# Editing an antibody Fv against a Bacteroides DUF4326 protein

Target, a DUF4326 domain-containing protein from Bacteroides sp.: MVVNLRKSNYNIYIGRGSKWGNPFIIGRDGNREEVIRKYREYIMQSDLLNDLEELRGKVLGCFCKPKACHGDVLVELLKRK

Starting Fv, numbered sequentially along each chain: VH: QVQLQQSGAELMKPGASVKISCKSTGYTSTAGTVEWIKQRPGHGLEWIGEIIPVVGNINYNEKFKGKATFTADTSSNTAYMQLSSLTFEDSAVYYCARADLRRSPYGLAYWGQGTSVTVSS VL: DIVMTQSPSSLSASLGGRVTITCKASQDIEGFLGWYQHRPGKGPRLLIHYASTLQPGIPSRFSGGGSGRDYSFNISNLEPEDIATYYCLQTYYNYTFGGGTKLEIK

All structures and binding effects described here were predicted by computation, not measured in a laboratory.

## Mutant 1

The edits were heavy Ser29 to Lys and light Thr91 to Asp. The serine had hydrogen-bonded to target Asp47, while the threonine only grazed target Arg16. Predicted affinity was about level with the starting design, which remained the running best. Lys29 found no stable partner and Asp91 stayed at the fringe, so these complementary charges formed no salt bridges.

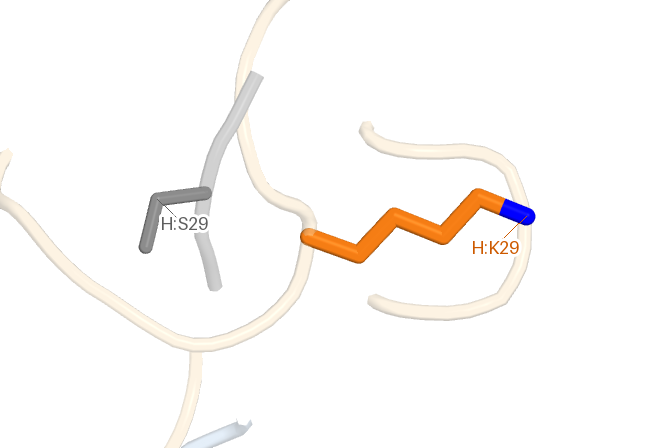
Heavy Ser29 to Lys, with the old binder overlaid on the new pose; old side chains are gray, new ones orange and target residues blue, though none is near enough to appear here. The close-ups each come from a single predicted structure, whose polar contacts are dashed; the description keeps to bonds found in a majority of the models.

## Mutant 2

Heavy Ala31, which lay against target Tyr42 and Leu48, was changed to Met, and light Asn94, hydrogen-bonded to target Arg28, to Arg. The calculation strongly disfavored the pair and gave no reliable pose. Crowding by methionine or repulsion between the arginines could have been responsible.

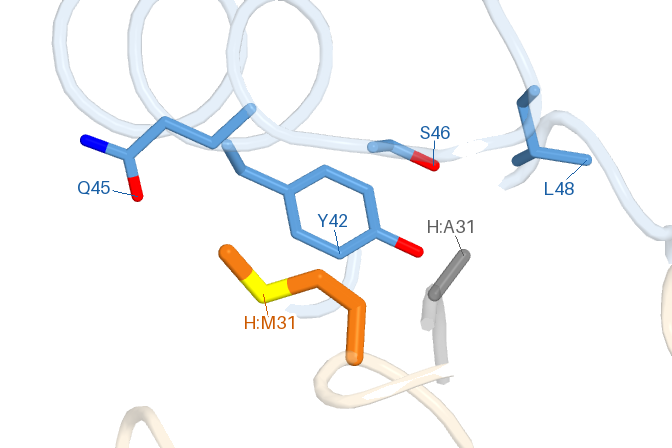
Heavy Ala31 to Met, with target Tyr42, Gln45, Ser46 and Leu48.

## Mutant 3

This mutant combined light Thr91 to Glu with light Tyr92 to Ser. Thr91 had skimmed target Arg16, and Tyr92 had hydrogen-bonded to it through its own backbone. The edits were predicted to be harmless but not helpful, and were not kept. Glu91 remained peripheral, and Ser92 preserved the bond, which needed no particular side chain.

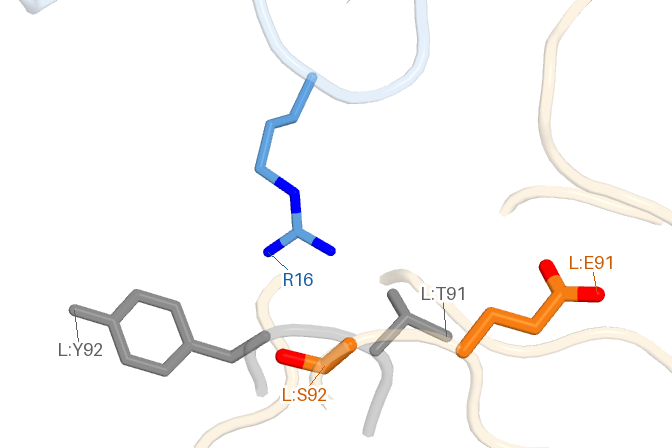
Light Tyr92 to Ser and Thr91 to Glu, with target Arg16.

## Mutant 4

The edits were heavy Ala31 to Phe, Arg102 to His and Tyr106 to Thr, plus light Asn94 to Trp. On the target, Ala31 had touched Tyr42 and Leu48, Arg102 had formed a salt bridge with Asp51 near Lys19, Tyr106 had covered Tyr13 and Gly17, and Asn94 had bonded to Arg28.

Predicted affinity was lower. Phe31 made no lasting contact, His102 lost the bridge, Thr106 retained only Gly17, and Trp94 leaned on Arg28 without a hydrogen bond. Lost polar pairing and lost packing may both have mattered.

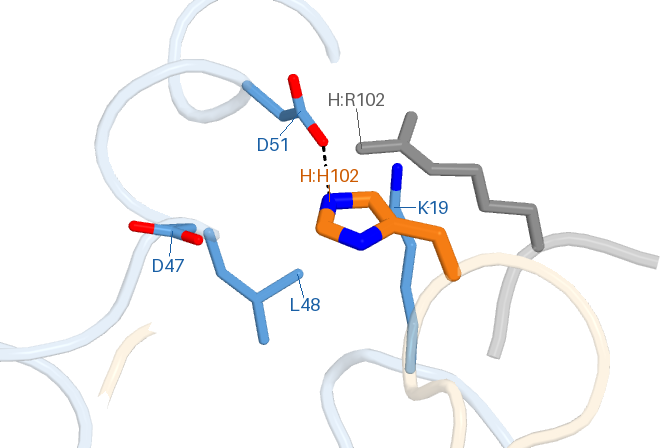
Heavy Arg102 to His, with target Lys19, Asp47, Leu48 and Asp51.

## Mutant 5

Heavy Pro105, resting on target Gly17 and Ser18, was changed to Gly, and light Tyr92, whose backbone bonded to target Arg16, to Trp. The pair was predicted to improve binding and became the running best.

Gly105 barely reached the target loop, while Trp92 kept the backbone bond. Elsewhere, heavy Val54, Val55 and Ser104 gained packing on target Ser46, Gln45 and Tyr13, respectively, and heavy Arg102 was no longer close to the like charge of target Lys19. A small resettling of the interface may explain the gain, but neither edit could be credited alone.

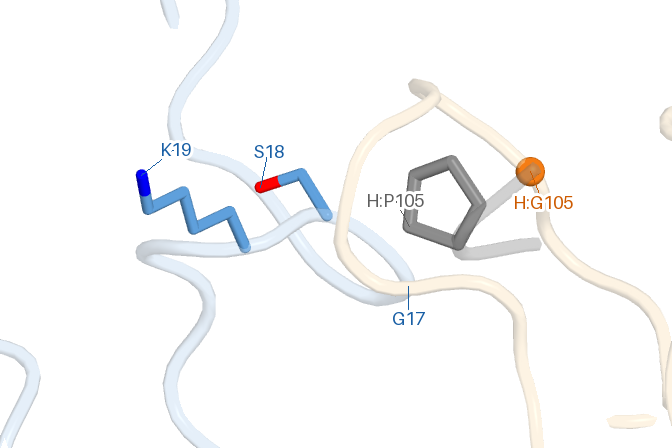
Heavy Pro105 to Gly, with target Gly17, Ser18 and Lys19.

## Mutant 6

The edits were heavy Gly56 to Asn, Ala99 to Gly and Gly105 back to Pro, plus light Gly31 to Ile. Only Gly105 had been in regular contact with the target, faintly, at Gly17 and Ser18. This mutant was far superior by the score and became the running best, carrying light Trp92 with it.

Pro105 again pressed on Gly17 and Ser18, while the other new residues made no consistent contact. Heavy Leu101 gained target Leu48 and heavy Ala31 gained target Ser46, although heavy Thr30 lost its bonds to target Asp47. Exchanging glycines alters backbone freedom, so better-shaped loops were a possible cause; the contacts alone did not explain so large a gain.

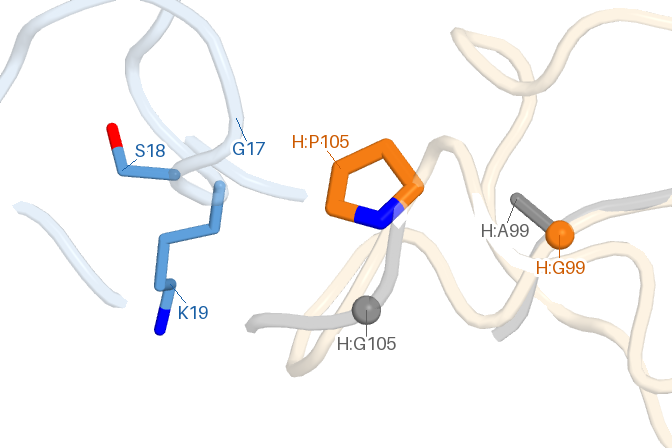
Heavy Gly105 to Pro and Ala99 to Gly, with target Gly17, Ser18 and Lys19 and the old binder overlaid on the new pose.

## Mutant 7

The heavy chain received Thr28 to Asn, Asn57 to Gly, Leu101 to Ala and Tyr106 to Asn. Thr28 had brushed target Asp47, and the others had packed against target Phe24, Leu48 and Gly17, respectively. The set was predicted to impair binding relative to the running best. Asn28 stayed marginal, and the three smaller side chains gave up their packing, which probably left the interface less well filled.

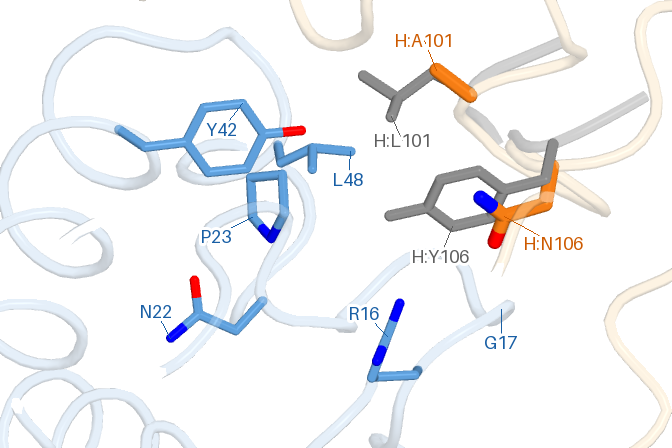
Heavy Tyr106 to Asn and Leu101 to Ala, with target Arg16, Gly17, Asn22, Pro23, Tyr42 and Leu48.

## Mutant 8

Heavy Asn57 to Ala and Leu101 to Lys accompanied light Tyr50 to Arg and Tyr93 to Arg. On the target, Asn57 had touched Phe24 and Leu101 had touched Leu48; Tyr50 had packed on Gly17 and bonded to its backbone, and Tyr93 had lain against Ile25 and Arg28.

Predicted affinity was much lower, and no dependable pose emerged. Replacing packing residues with positive charges plausibly suited a surface bearing Arg16, Lys19 and Arg28 poorly.

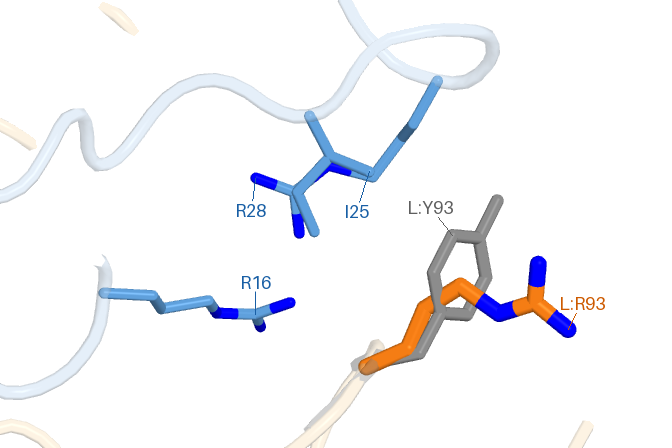
Light Tyr93 to Arg, with target Arg16, Ile25 and Arg28 and the mutant overlaid on the earlier design's pose.

## Mutant 9

Heavy Thr28 and Thr30 were both changed to Val. Each had lightly touched target Asp47, and Thr30 also target Gln45 and Ser46. The calculation was indifferent, so the running best stood. Both valines still grazed Asp47, suggesting that the threonine hydroxyls contributed little in this design.

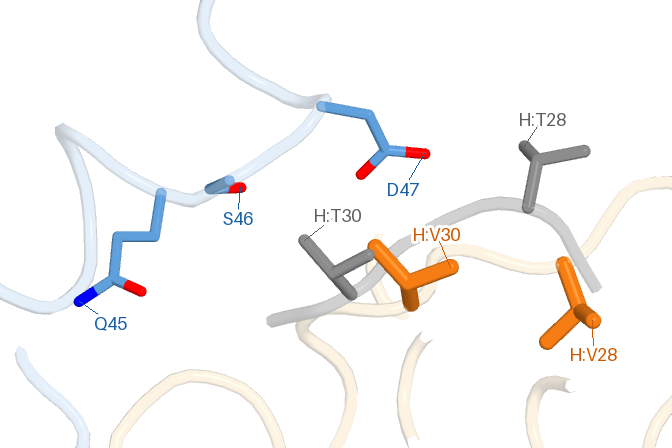
Heavy Thr30 to Val and Thr28 to Val, with target Gln45, Ser46 and Asp47.

## Mutant 10

The edits were light Trp92 to Ser and Tyr93 to Gly. Trp92 had both packed against target Arg16 and bonded to it through the backbone, while Tyr93 had covered target Ile25 and Arg28. Predicted affinity was essentially unchanged, and the edits were not retained.

Ser92 kept the backbone bond, but most of the rings' packing disappeared. Arg16 gained contact with heavy Tyr106 and a bond to the backbone of light Thr91, which may have compensated.

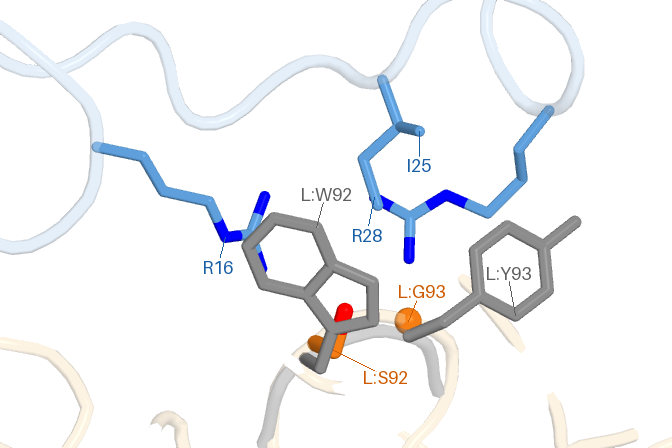
Light Tyr93 to Gly and Trp92 to Ser, with target Arg16, Ile25 and Arg28.

## Mutant 11

Heavy Glu50, salt-bridged to target Arg28, was changed to Leu, and heavy Pro105, seated on target Gly17 and Ser18, to Trp. The result was far inferior by the score.

Trp105 hydrogen-bonded to the backbones of Gly17 and Ser18 and reached target Pro23 and Tyr42, but Leu50 scarcely met Arg28. The new contacts may have been outweighed by the missing salt bridge, or the bulky ring may itself have disturbed the fit.

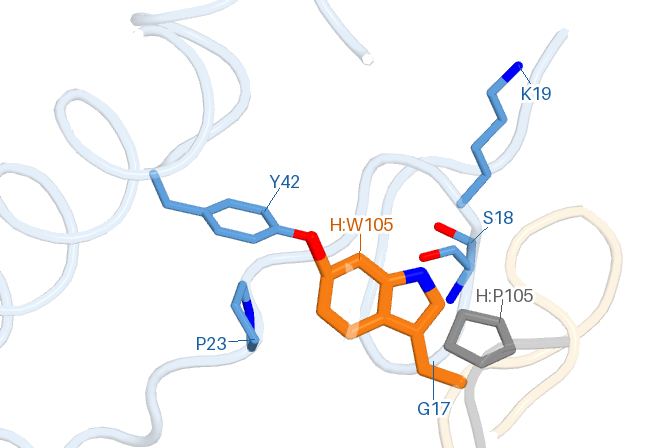
Heavy Pro105 to Trp, with target Gly17, Ser18, Lys19, Pro23 and Tyr42.

## Mutant 12

The edits were heavy Ile52 to Phe, Leu101 to Phe and Arg102 to Ser, plus light Tyr50 to Trp. On the target, Ile52 had packed against Pro23, Phe24 and Tyr42, and Leu101 against Leu48. Arg102 had bridged Asp47 and Asp51 while lying on Leu48, and Tyr50 had bonded to the Gly17 backbone.

The combination was predicted to be very harmful. Phe52 lost Tyr42, Phe101 met Pro23 instead of Leu48, Ser102 made no salt bridges, and Trp50 packed on Gly17 and Ser18 without the bond. Larger rings apparently could not replace those specific contacts.

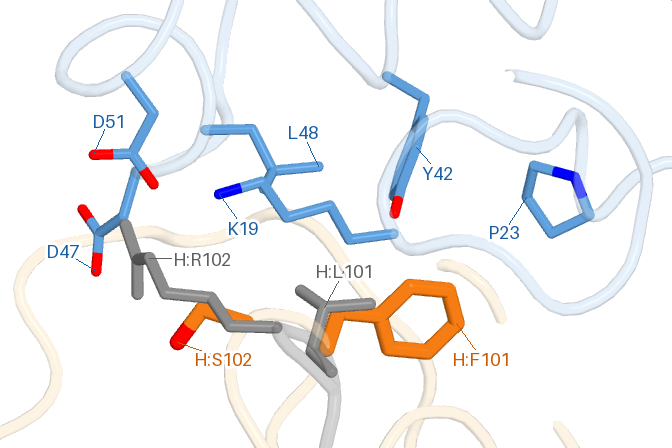
Heavy Arg102 to Ser and Leu101 to Phe, with target Lys19, Pro23, Tyr42, Asp47, Leu48 and Asp51.

## Mutant 13

Heavy Ser29 to Lys, Thr30 to Ser and Asn57 to Phe were combined with light Tyr93 to Phe. On the target, Ser29 had bonded to Asp47, Thr30 had skimmed Gln45 through Asp47, Asn57 had touched Phe24, and Tyr93 had covered Ile25 and Arg28. The mutant was about equal by the score and left the running best in place.

Lys29 bonded to Asp47 through its backbone, Ser30 stayed marginal, Phe57 kept Phe24 and added target Asp29, and Phe93 packed as tyrosine had. Heavy Arg102 lost its bridge to Asp47, but the broad preservation of contacts probably explained the tolerance.

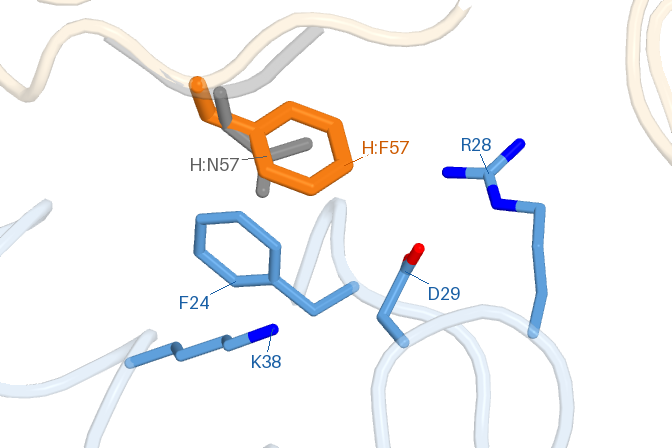
Heavy Asn57 to Phe, with target Phe24, Arg28, Asp29 and Lys38.

## Mutant 14

Heavy Leu101, packed against target Leu48, was changed to Arg, and light Thr91, at the edge of target Arg16, to Glu. The calculation disfavored this mutant. Arg101 traded its hydrophobic contact for a bond to the backbone of target Gly21, while Glu91 remained peripheral. Since Glu91 had been tolerated in mutant 3, losing the leucine was the likelier cause.

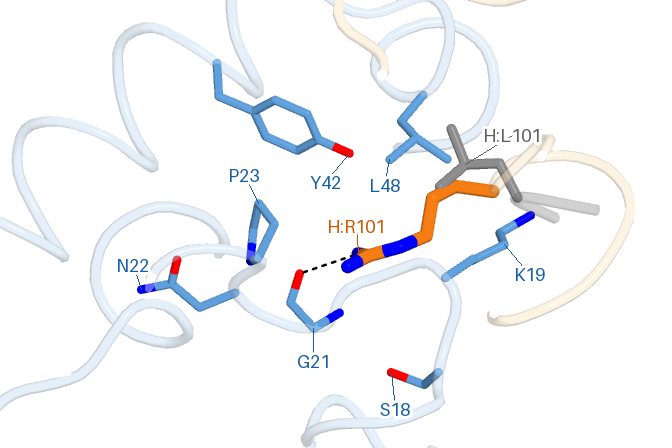
Heavy Leu101 to Arg, with target Ser18, Lys19, Gly21, Asn22, Pro23, Tyr42 and Leu48.

## Mutant 15

The edits were heavy Thr28 to Asn and Arg102 to Leu. Thr28 had just reached target Asp47, whereas Arg102 had engaged target Asp47, Leu48 and Asp51. Predicted affinity was far lower. Asn28 remained marginal, Leu102 merely brushed target Lys19, and heavy Ser29 lost its bond to Asp47. Leaving the acidic patch without its positive partner was the most plausible explanation.

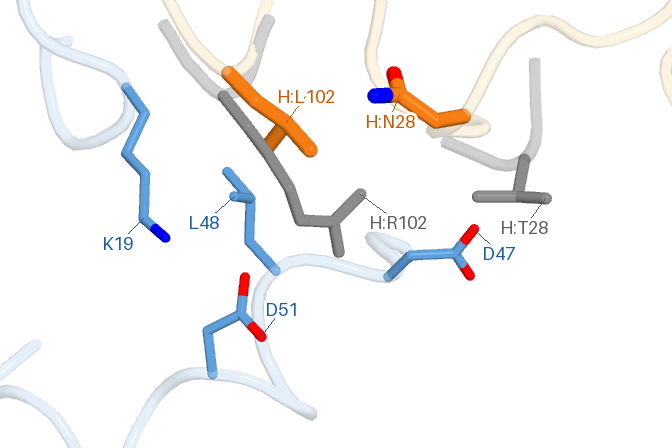
Heavy Arg102 to Leu and Thr28 to Asn, with target Lys19, Asp47, Leu48 and Asp51.

## Mutant 16

Heavy Val55, packed against target Glu41 and Tyr42, was changed to Tyr, and heavy Arg102, the partner of target Asp47 and Asp51, to Lys. The pair was predicted to impair binding severely, and its pose was too uncertain to interpret. Lysine kept the charge but lacked arginine's broad hydrogen-bonding group, and tyrosine may have crowded the target helix. The two effects could not be separated.

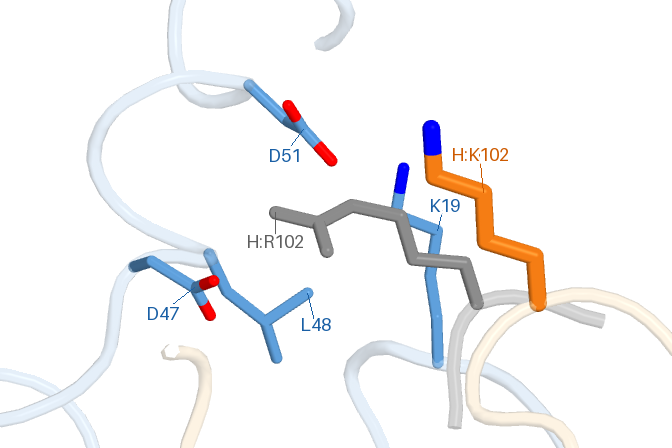
Heavy Arg102 to Lys, with target Lys19, Asp47, Leu48 and Asp51 and the mutant overlaid on the earlier design's pose.

## The best design and what the target wants

Mutant 6 was the best overall, with a confidently modelled interface and predicted affinity far above the start. It carried heavy Gly56 to Asn and Ala99 to Gly, and light Gly31 to Ile and Tyr92 to Trp.

Final sequence: VH: QVQLQQSGAELMKPGASVKISCKSTGYTSTAGTVEWIKQRPGHGLEWIGEIIPVVNNINYNEKFKGKATFTADTSSNTAYMQLSSLTFEDSAVYYCARGDLRRSPYGLAYWGQGTSVTVSS VL: DIVMTQSPSSLSASLGGRVTITCKASQDIEIFLGWYQHRPGKGPRLLIHYASTLQPGIPSRFSGGGSGRDYSFNISNLEPEDIATYYCLQTWYNYTFGGGTKLEIK

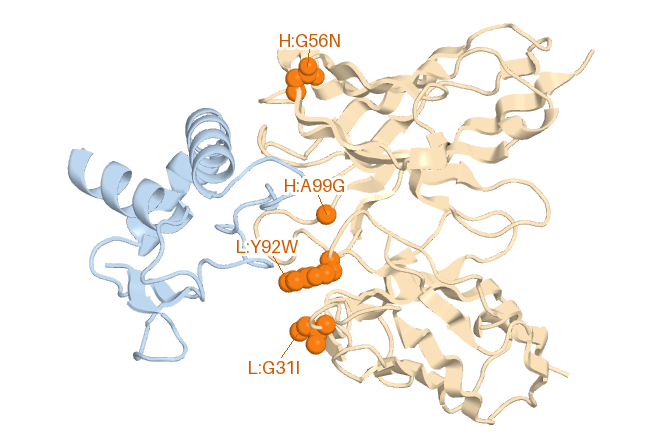
The final complex, with the target pale blue, the binder pale orange and side chains that differ from the start as orange spheres.

Because edits always came in groups, the preferences of single positions remained inferences. The predictions most consistently favored arginine at heavy 102, facing target Asp47 and Asp51, and leucine at heavy 101, against target Leu48; every mutant replacing either was inferior. They also favored compact nonpolar residues at heavy Ala31, Ile52 and Val55 around target Tyr42, and polar partners for target Arg28 in heavy Glu50 and light Asn94. At target Gly17, the best design used heavy Pro105 and Tyr106, with light Tyr50 supplying a hydrogen bond.

The calculation was more permissive at heavy 29 and 30 and light 92 and 93, and accepted phenylalanine at heavy 57. Away from direct contact, it favored keeping heavy Asn56, heavy Gly99 and light Ile31 together. It disfavored designs that broke the salt bridges to target Arg28 or Asp51, stripped packing from several sites at once, put bulky residues in place of the compact ones near target Tyr42, or introduced positive charge where heavy Leu101, light Tyr50 or light Asn94 had been.